The starting design is a 76-residue minibinder directed at a DUF192 domain-containing protein from Actinomycetota.

Target sequence: MSSITQHSVEFSLSLPTTVTIRRELHSDRREQGILLHHRRAMRIGDISAKELVLWSTTAPMAVTVCVPAGSLIVWNVWRDNGAMHGLLGNAEIRTVELPDGGVLLECCDGHAPSASTDLRVELSFDPPLAQQA

Starting design: MYDYSKLLSELDESEFYQRYYKSLQKLSLEELEKEFSKYKKKYLKANEKGDADKADEYFAKVYIIFRAILDKREDQ

A model of the two together, with the target as the first chain:
Amino acid sequence: MSSITQHSVEFSLSLPTTVTIRRELHSDRREQGILLHHRRAMRIGDISAKELVLWSTTAPMAVTVCVPAGSLIVWNVWRDNGAMHGLLGNAEIRTVELPDGGVLLECCDGHAPSASTDLRVELSFDPPLAQQA
Amino acid sequence: MYDYSKLLSELDESEFYQRYYKSLQKLSLEELEKEFSKYKKKYLKANEKGDADKADEYFAKVYIIFRAILDKREDQ
Repeated sequence: MSSITQHSVEFSLSLPTTVTIRRELHSDRREQGILLHHRRAMRIGDISAKELVLWSTTAPMAVTVCVPAGSLIVWNVWRDNGAMHGLLGNAEIRTVELPDGGVLLECCDGHAPSASTDLRVELSFDPPLAQQA
Repeated sequence: MYDYSKLLSELDESEFYQRYYKSLQKLSLEELEKEFSKYKKKYLKANEKGDADKADEYFAKVYIIFRAILDKREDQ
């Protein structure tokens, strides 16, 4: 993969998919969030958008989003000086595949010490990722 | 009811960054990756100097270029 994928995760969806994002943990060092990107609009409630940012301070602990077929790109963000940052510095996302077909994302922000966790979220997919190939 | 509009990207509300995104559509993937690297370097230098306003500006550009790269790779 190119250099732009080291700090993001891609889910290739063959079907429209309901994705549930559950925040399990966030550090207090800086405000943490998870960003979802899709080339086509995703839907949640009455909102339709190509990007959603689930900040630890404003998003519910669990959020359910209708995602079109295609590539869903996910990365973590943090607030620095009141502005959104991401992708760069020490930022890293570690993925763990779960037995039920979900994915656990363990993230650290760009200022994090090595091997730390600033944000942990679980993604679940309906239909499951195993049915999307 | 929870107000899901709070989940929208702050940069999508900026007319300047919407126009910036459009201007990037003419670039090849290779040109976009060069542009990404340019602003990544500027961002790192701004952080070393403690210039928070410049770091914020350069990251906003990094983010919009990243979006353009993702969208262009999807088209290919």

All structures and binding effects described here are computed, not measured.

The binder's N-terminal loop runs along a target strand, pairing the backbone of Leu7 with that of target Val53. Helix 3 lies across a largely nonpolar patch around target Trp75, Met84 and Leu87, and ends beside target His37 and Arg39. Helix 2 adds contacts with target His85 and Leu88. Each variant is built on the running best, initially this design, and compared with it.

## Variant 1: Tyr63Trp and Asp71Tyr

In helix 3, Tyr63 rests against target Leu35, Trp75 and Met84 and hydrogen-bonds to target Glu51. Asp71 hydrogen-bonds to target His37 and touches Arg39. The variant comes out behind in the prediction.

Both new rings find contacts, but both hydrogen bonds disappear and the binder shifts. Tryptophan may be too bulky at position 63, although the two effects cannot be separated.

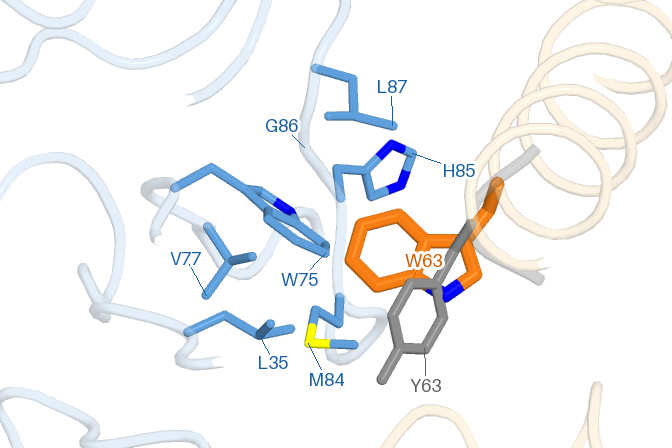
Tyr63Trp near target Leu35, Trp75, Val77 and Met84, with the old side chain gray, the new one orange and target residues blue. The close-ups each come from a single predicted structure, whose polar contacts are dashed; some don't hold up in repeat predictions, and the text doesn't count them.

## Variant 2: Ala52Ser and Asp71Met

Ala52, early in helix 3, touches target Asn81, while Asp71 meets target His37 and Arg39. The pair is predicted to be neutral and is not kept.

Ser52 has no stable partner, and Met71 lies against the same two target residues without a hydrogen bond. The bond from Asp71 therefore seems dispensable.

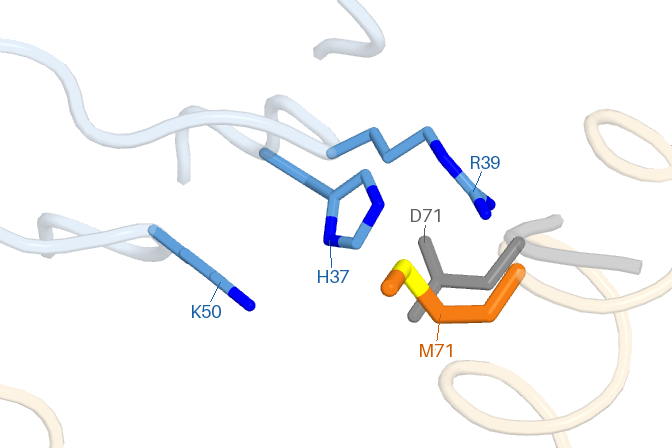
Asp71Met beside target His37, Arg39 and Lys50.

## Variant 3: Phe59Lys

Phe59 in helix 3 covers the target stretch from Met84 to Leu87. With lysine in its place, predicted affinity falls.

Lys59 hydrogen-bonds to target His85 and the backbone of Met84, and the binder moves. The new bonds probably fail to repay the cost of stripping water from a charged group.

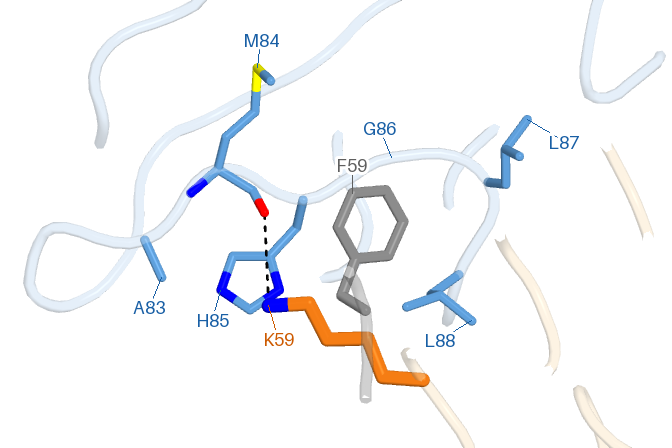
Phe59Lys against target residues Ala83 to Leu88.

## Variant 4: Tyr2Phe and Phe59Asp

Phe59 now changes together with loop residue Tyr2, which touches target Pro60 and hydrogen-bonds to the backbone of target Thr58. The combination is expected to reduce affinity sharply.

Phe2, lacking the hydroxyl, retains only target Pro60. Asp59 bonds to target His85, but the binder shifts and loses its pairing with target Val53. A charge at position 59 is again a plausible cause, though not an isolated one.

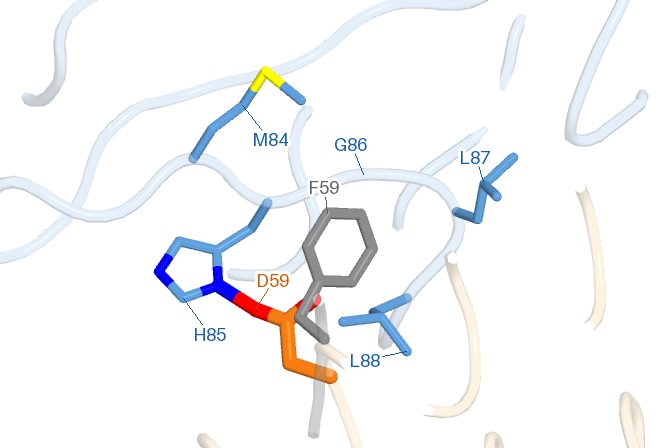
Phe59Asp against target residues Met84 to Leu88.

## Variant 5: Phe59Leu and Arg67Leu

Leucines replace both the ring over target Met84 to Leu87 and Arg67, a helix 3 residue that forms a salt bridge with target Glu51 and touches His37. This variant comes out far behind in the prediction.

In the shifted complex, Leu59 reaches only target His85 and Leu67 only target His37. Losing packing and a charge pair together may explain the size of the drop.

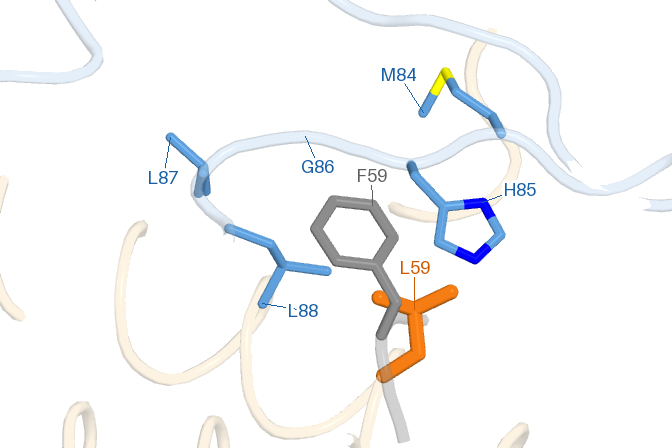
Phe59Leu with target His85 and its neighbors.

## Variant 6: Phe36Ile and Arg73Tyr

Phe36 in helix 2 only grazes target Ile4, and Arg73 in helix 3 brushes target Ser2 and Ile4. Together the mutations are predicted to be strongly deleterious.

Tyr73 settles against target Ile4, Ile36 makes no lasting contact, and the binder changes position. These modest contacts do not explain the loss; Phe36 might support the binder's own fold.

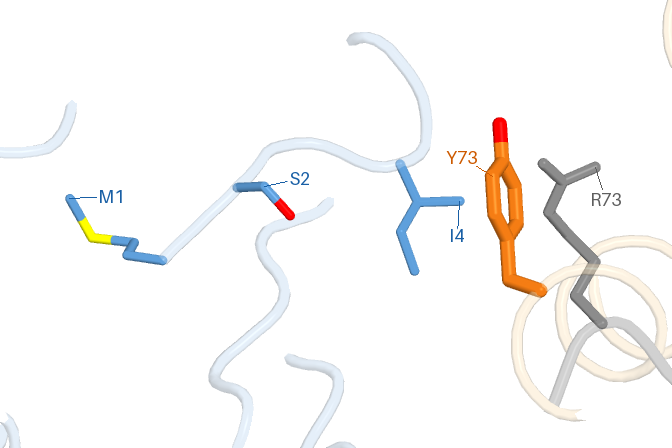
Arg73Tyr near target Met1, Ser2 and Ile4.

## Variant 7: Tyr63Gln

Glutamine replaces the tyrosine that contacts target Leu35, Glu51, Trp75 and Met84. Predicted affinity rises, and this variant becomes the running best.

Gln63 only skims target Met84 and Leu87. Elsewhere, binder Ser9 gains a hydrogen bond to target Glu51, and binder Asp12 no longer sits close to that like charge. The smaller, flexible side chain may let the surrounding interface settle more favorably.

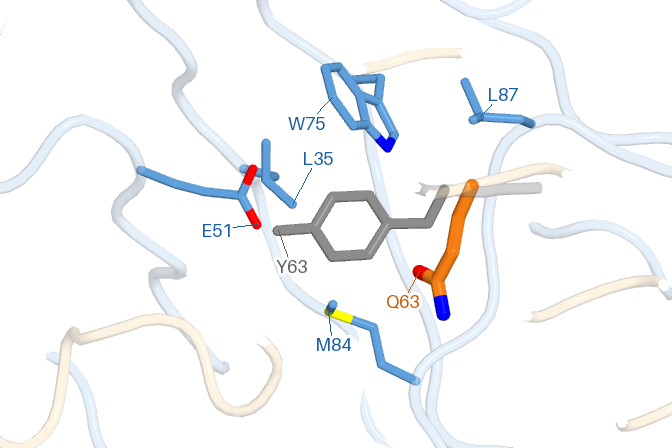
Tyr63Gln among target Leu35, Glu51, Trp75, Met84 and Leu87.

## Variant 8: Leu70Ala and Asp71Asn

Leu70 in helix 3 nestles against target His37, Ile73 and Trp75, next to the hydrogen bond from Asp71 to target His37. The double mutation is expected to hurt.

Asn71 preserves the aspartate's contacts, whereas Ala70 scarcely reaches the target. Lost nonpolar packing at position 70 is the likelier cause.

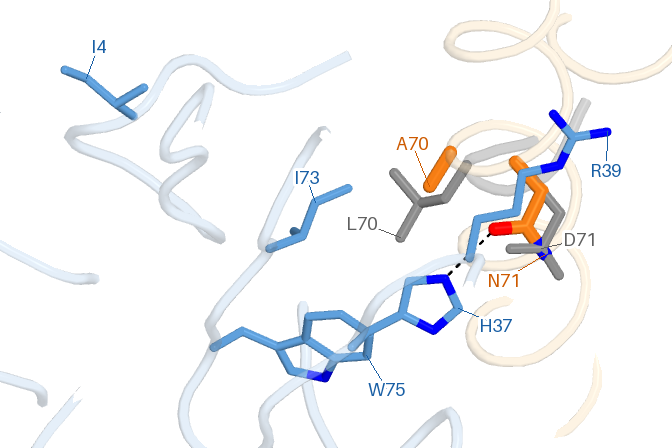
Leu70Ala and Asp71Asn facing target His37, Arg39, Ile73 and Trp75.

## Variant 9: Val62Phe and Arg67Leu

Val62 in helix 3 touches target Leu88. Arg67 pairs with target Glu51 and lies against His37 and Trp75. Predicted affinity falls steeply.

Phe62 adds a contact with target Ile4, and Leu67 keeps its neighbors but cannot form the salt bridge. Binder Leu70 also loses target His37 and Trp75. Both variants carrying Arg67Leu fare badly, which suggests that the charge pair matters, although neither tests it alone.

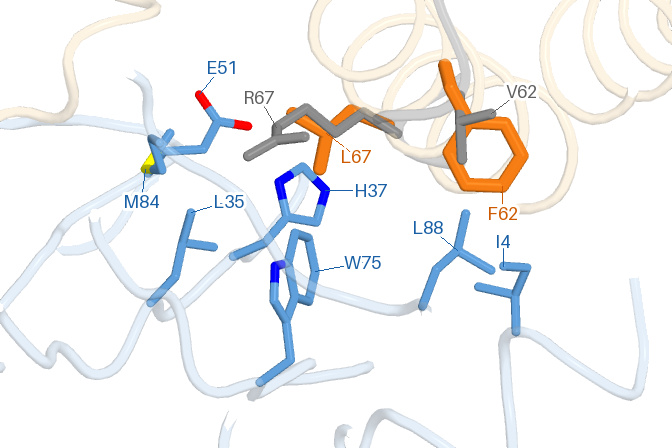
Val62Phe and Arg67Leu with target Ile4, His37, Glu51, Trp75 and Leu88.

## Variant 10: Glu10Lys and Leu70Gly

The binder's Glu10 forms a salt bridge from the loop to target Arg79, and Leu70 contacts target His37, Ile73 and Trp75. Replacing both is expected to hurt greatly.

Lys10 finds no steady partner, and Gly70 hardly meets target Ile73. Both could contribute: lysine carries the same charge as arginine, while glycine removes packing and tends to destabilize helices.

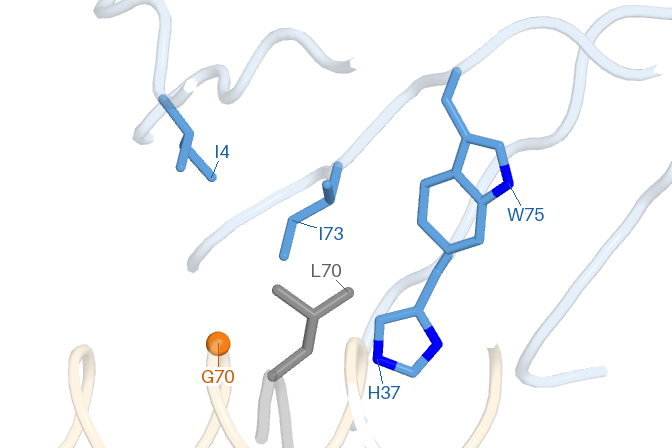
Leu70Gly opposite target His37, Ile73 and Trp75.

## Variant 11: Leu11Ser

In the running best, loop residue Leu11 leans on target Met84. Serine here is predicted to be highly deleterious.

Ser11 makes no persistent contact. Because this mutation stands alone, it points to leucine as a nonpolar anchor, perhaps one that also holds the loop in shape.

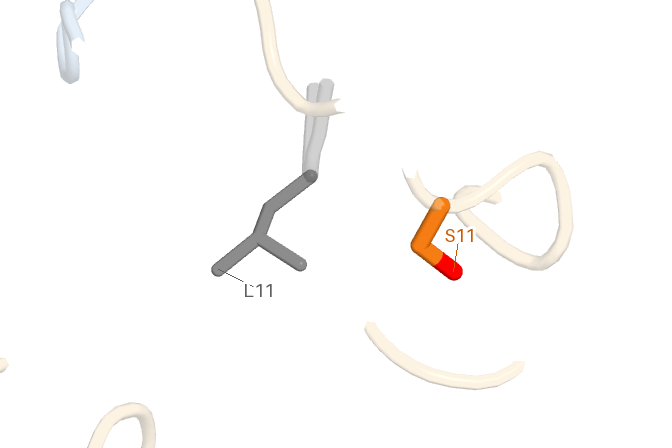
Leu11Ser, with the old binder laid onto the new pose and no target residue near enough to draw.

## Variant 12: Ser9Trp and Glu10Val

Binder Ser9 hydrogen-bonds to target Glu51, and its neighbor Glu10 pairs with target Arg79. The prediction puts this variant far behind.

Neither new residue engages the target steadily, and Leu11 loses target Met84. This part of the loop appears to need polar groups matched to the target's charges, which nonpolar bulk cannot supply.

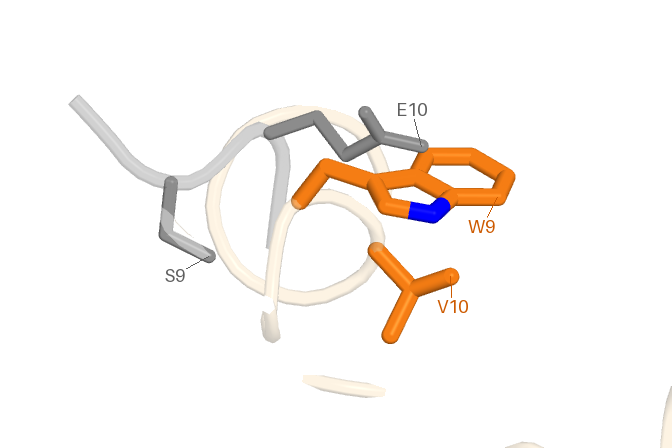
Ser9Trp and Glu10Val, with the old binder overlaid on the new pose and no target residue within drawing range.

## Variant 13: Tyr4Glu

Tyr4 in the loop lies over target Ile44 and Gly45. The mutation is expected to reduce affinity.

Glu4 touches target Ile47 and bonds to the backbone of target Asp46, but also approaches that residue's negative charge. Repulsion and the missing ring probably outweigh the new bond.

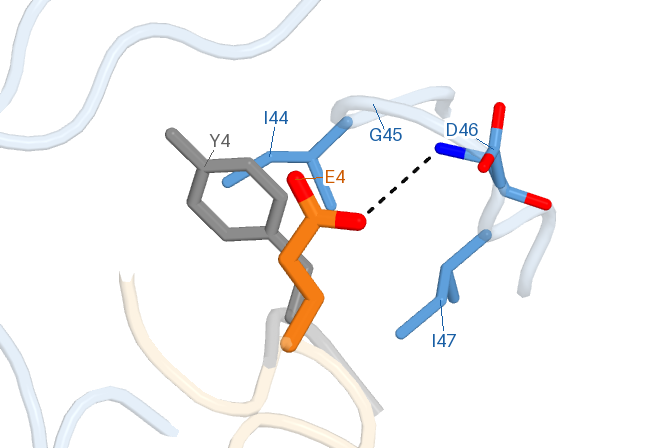
Tyr4Glu beside target residues Ile44 to Ile47.

## Variant 14: Tyr2Phe and Phe66Lys

Tyr2 contacts target Thr58 and Pro60, while Phe66 in helix 3 touches target Thr5, Ser8, Trp75 and Leu87. The variant comes out ahead in the prediction, so both mutations join Tyr63Gln in the running best.

Phe2 has no stable contact in this model. Lys66 stays against target Trp75 and Leu87 and adds a hydrogen bond to target Ser8. Its nonpolar stem and polar tip may suit the edge of this patch, but neither mutation can take sole credit.

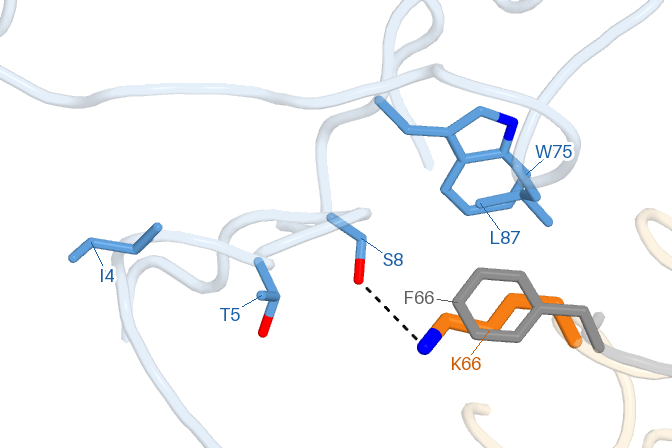
Phe66Lys among target Thr5, Ser8, Trp75 and Leu87.

## Variant 15: Phe59Ser and Leu70Tyr

Phe59 now rests on target His85, Gly86 and Leu88, and Leu70 on target His37, Ile73 and Trp75. The pair is expected to enhance affinity, and both mutations are carried forward.

Ser59 touches target His85 and hydrogen-bonds to the backbone of Gly86. Tyr70 lies against the target's Glu10 and Ile73, and binder Asp53 gains a bond to target Asn81. Serine may succeed by offering a hydrogen bond without a charge, while tyrosine supplies bulk that alanine and glycine lack. Their separate contributions are unknown.

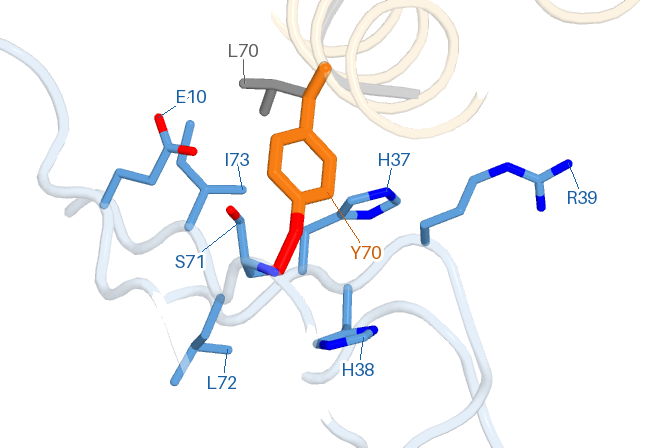
Leu70Tyr near target Glu10, His37 and Ile73.

## Variant 16: Phe2Trp and Leu11Val

In the model of the new running best, Phe2 touches target Thr58 and Pro60, and Leu11 touches target Met84. Predicted affinity falls markedly.

Trp2 keeps only target Pro60, and the shorter Val11 hardly reaches target Met84. This agrees with Leu11Ser in suggesting that leucine's reach matters, though tryptophan may share the blame.

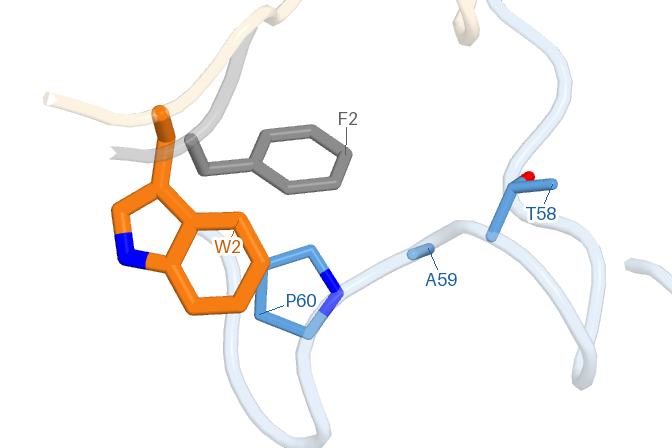
Phe2Trp beside target Thr58, Ala59 and Pro60.

## Variant 17: Lys40Arg

Lys40 in helix 2 lies against target Leu88. Arginine leaves predicted affinity about the same and is not adopted.

Arg40 makes the same contact, probably because either long side chain offers a similar nonpolar stem.

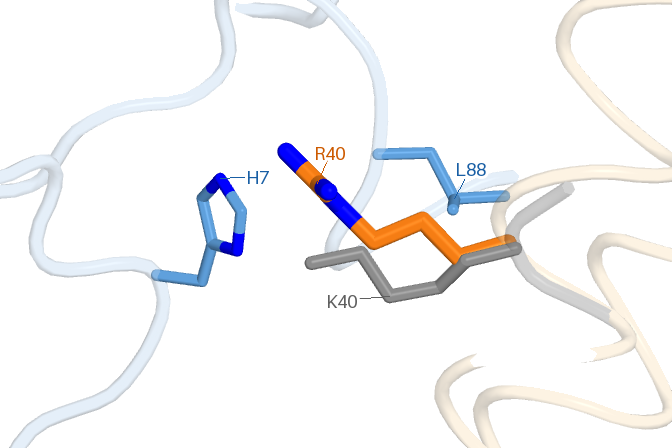
Lys40Arg near target His7 and Leu88.

## What the target wants

The best design is variant 15, which carries Tyr2Phe, Phe59Ser, Tyr63Gln, Phe66Lys and Leu70Tyr. It comes out far ahead of the starting design in the prediction, and its interface is modelled with confidence.

Final design: MFDYSKLLSELDESEFYQRYYKSLQKLSLEELEKEFSKYKKKYLKANEKGDADKADEYSAKVQIIKRAIYDKREDQ

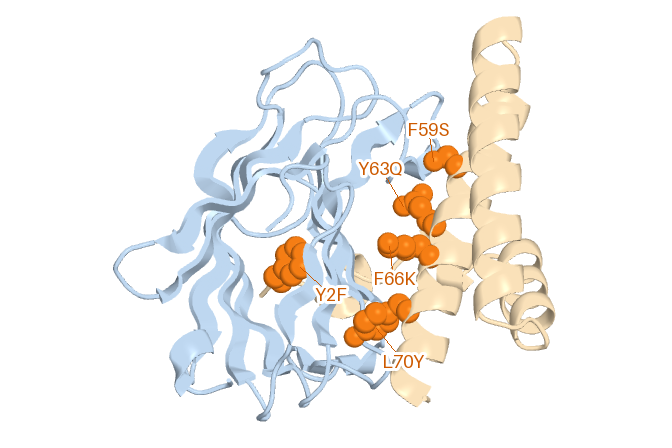
The final complex, with the target pale blue, the binder pale orange and the side chains that differ from the start as orange spheres.

In the binder's loop, the predictions favor backbone pairing with target Val53, a ring at position 4 over target Ile44, and leucine at 11 against target Met84. They also appear to favor Ser9 and Glu10 as partners for target Glu51 and Arg79, although these positions change only in double mutants.

Along helix 3, they favor glutamine at 63, which in the final model hydrogen-bonds to target Trp75 and the backbone of Met84. Paired mutations suggest an uncharged residue such as serine at 59, lysine at 66 across target Trp75 and Leu87, arginine at 67 for target Glu51, and a large side chain at 70 against target Ile73. Binder positions 40, 52 and 71 tolerate some substitution.

The predictions disfavor shortening Leu11, placing an acid at position 4 or putting a charge at 59. Less directly, they argue against losing the salt bridges from binder Glu10 and Arg67, trimming position 70, enlarging position 63, or assuming that Phe36 and Arg73 are free to change because they start with so little target contact.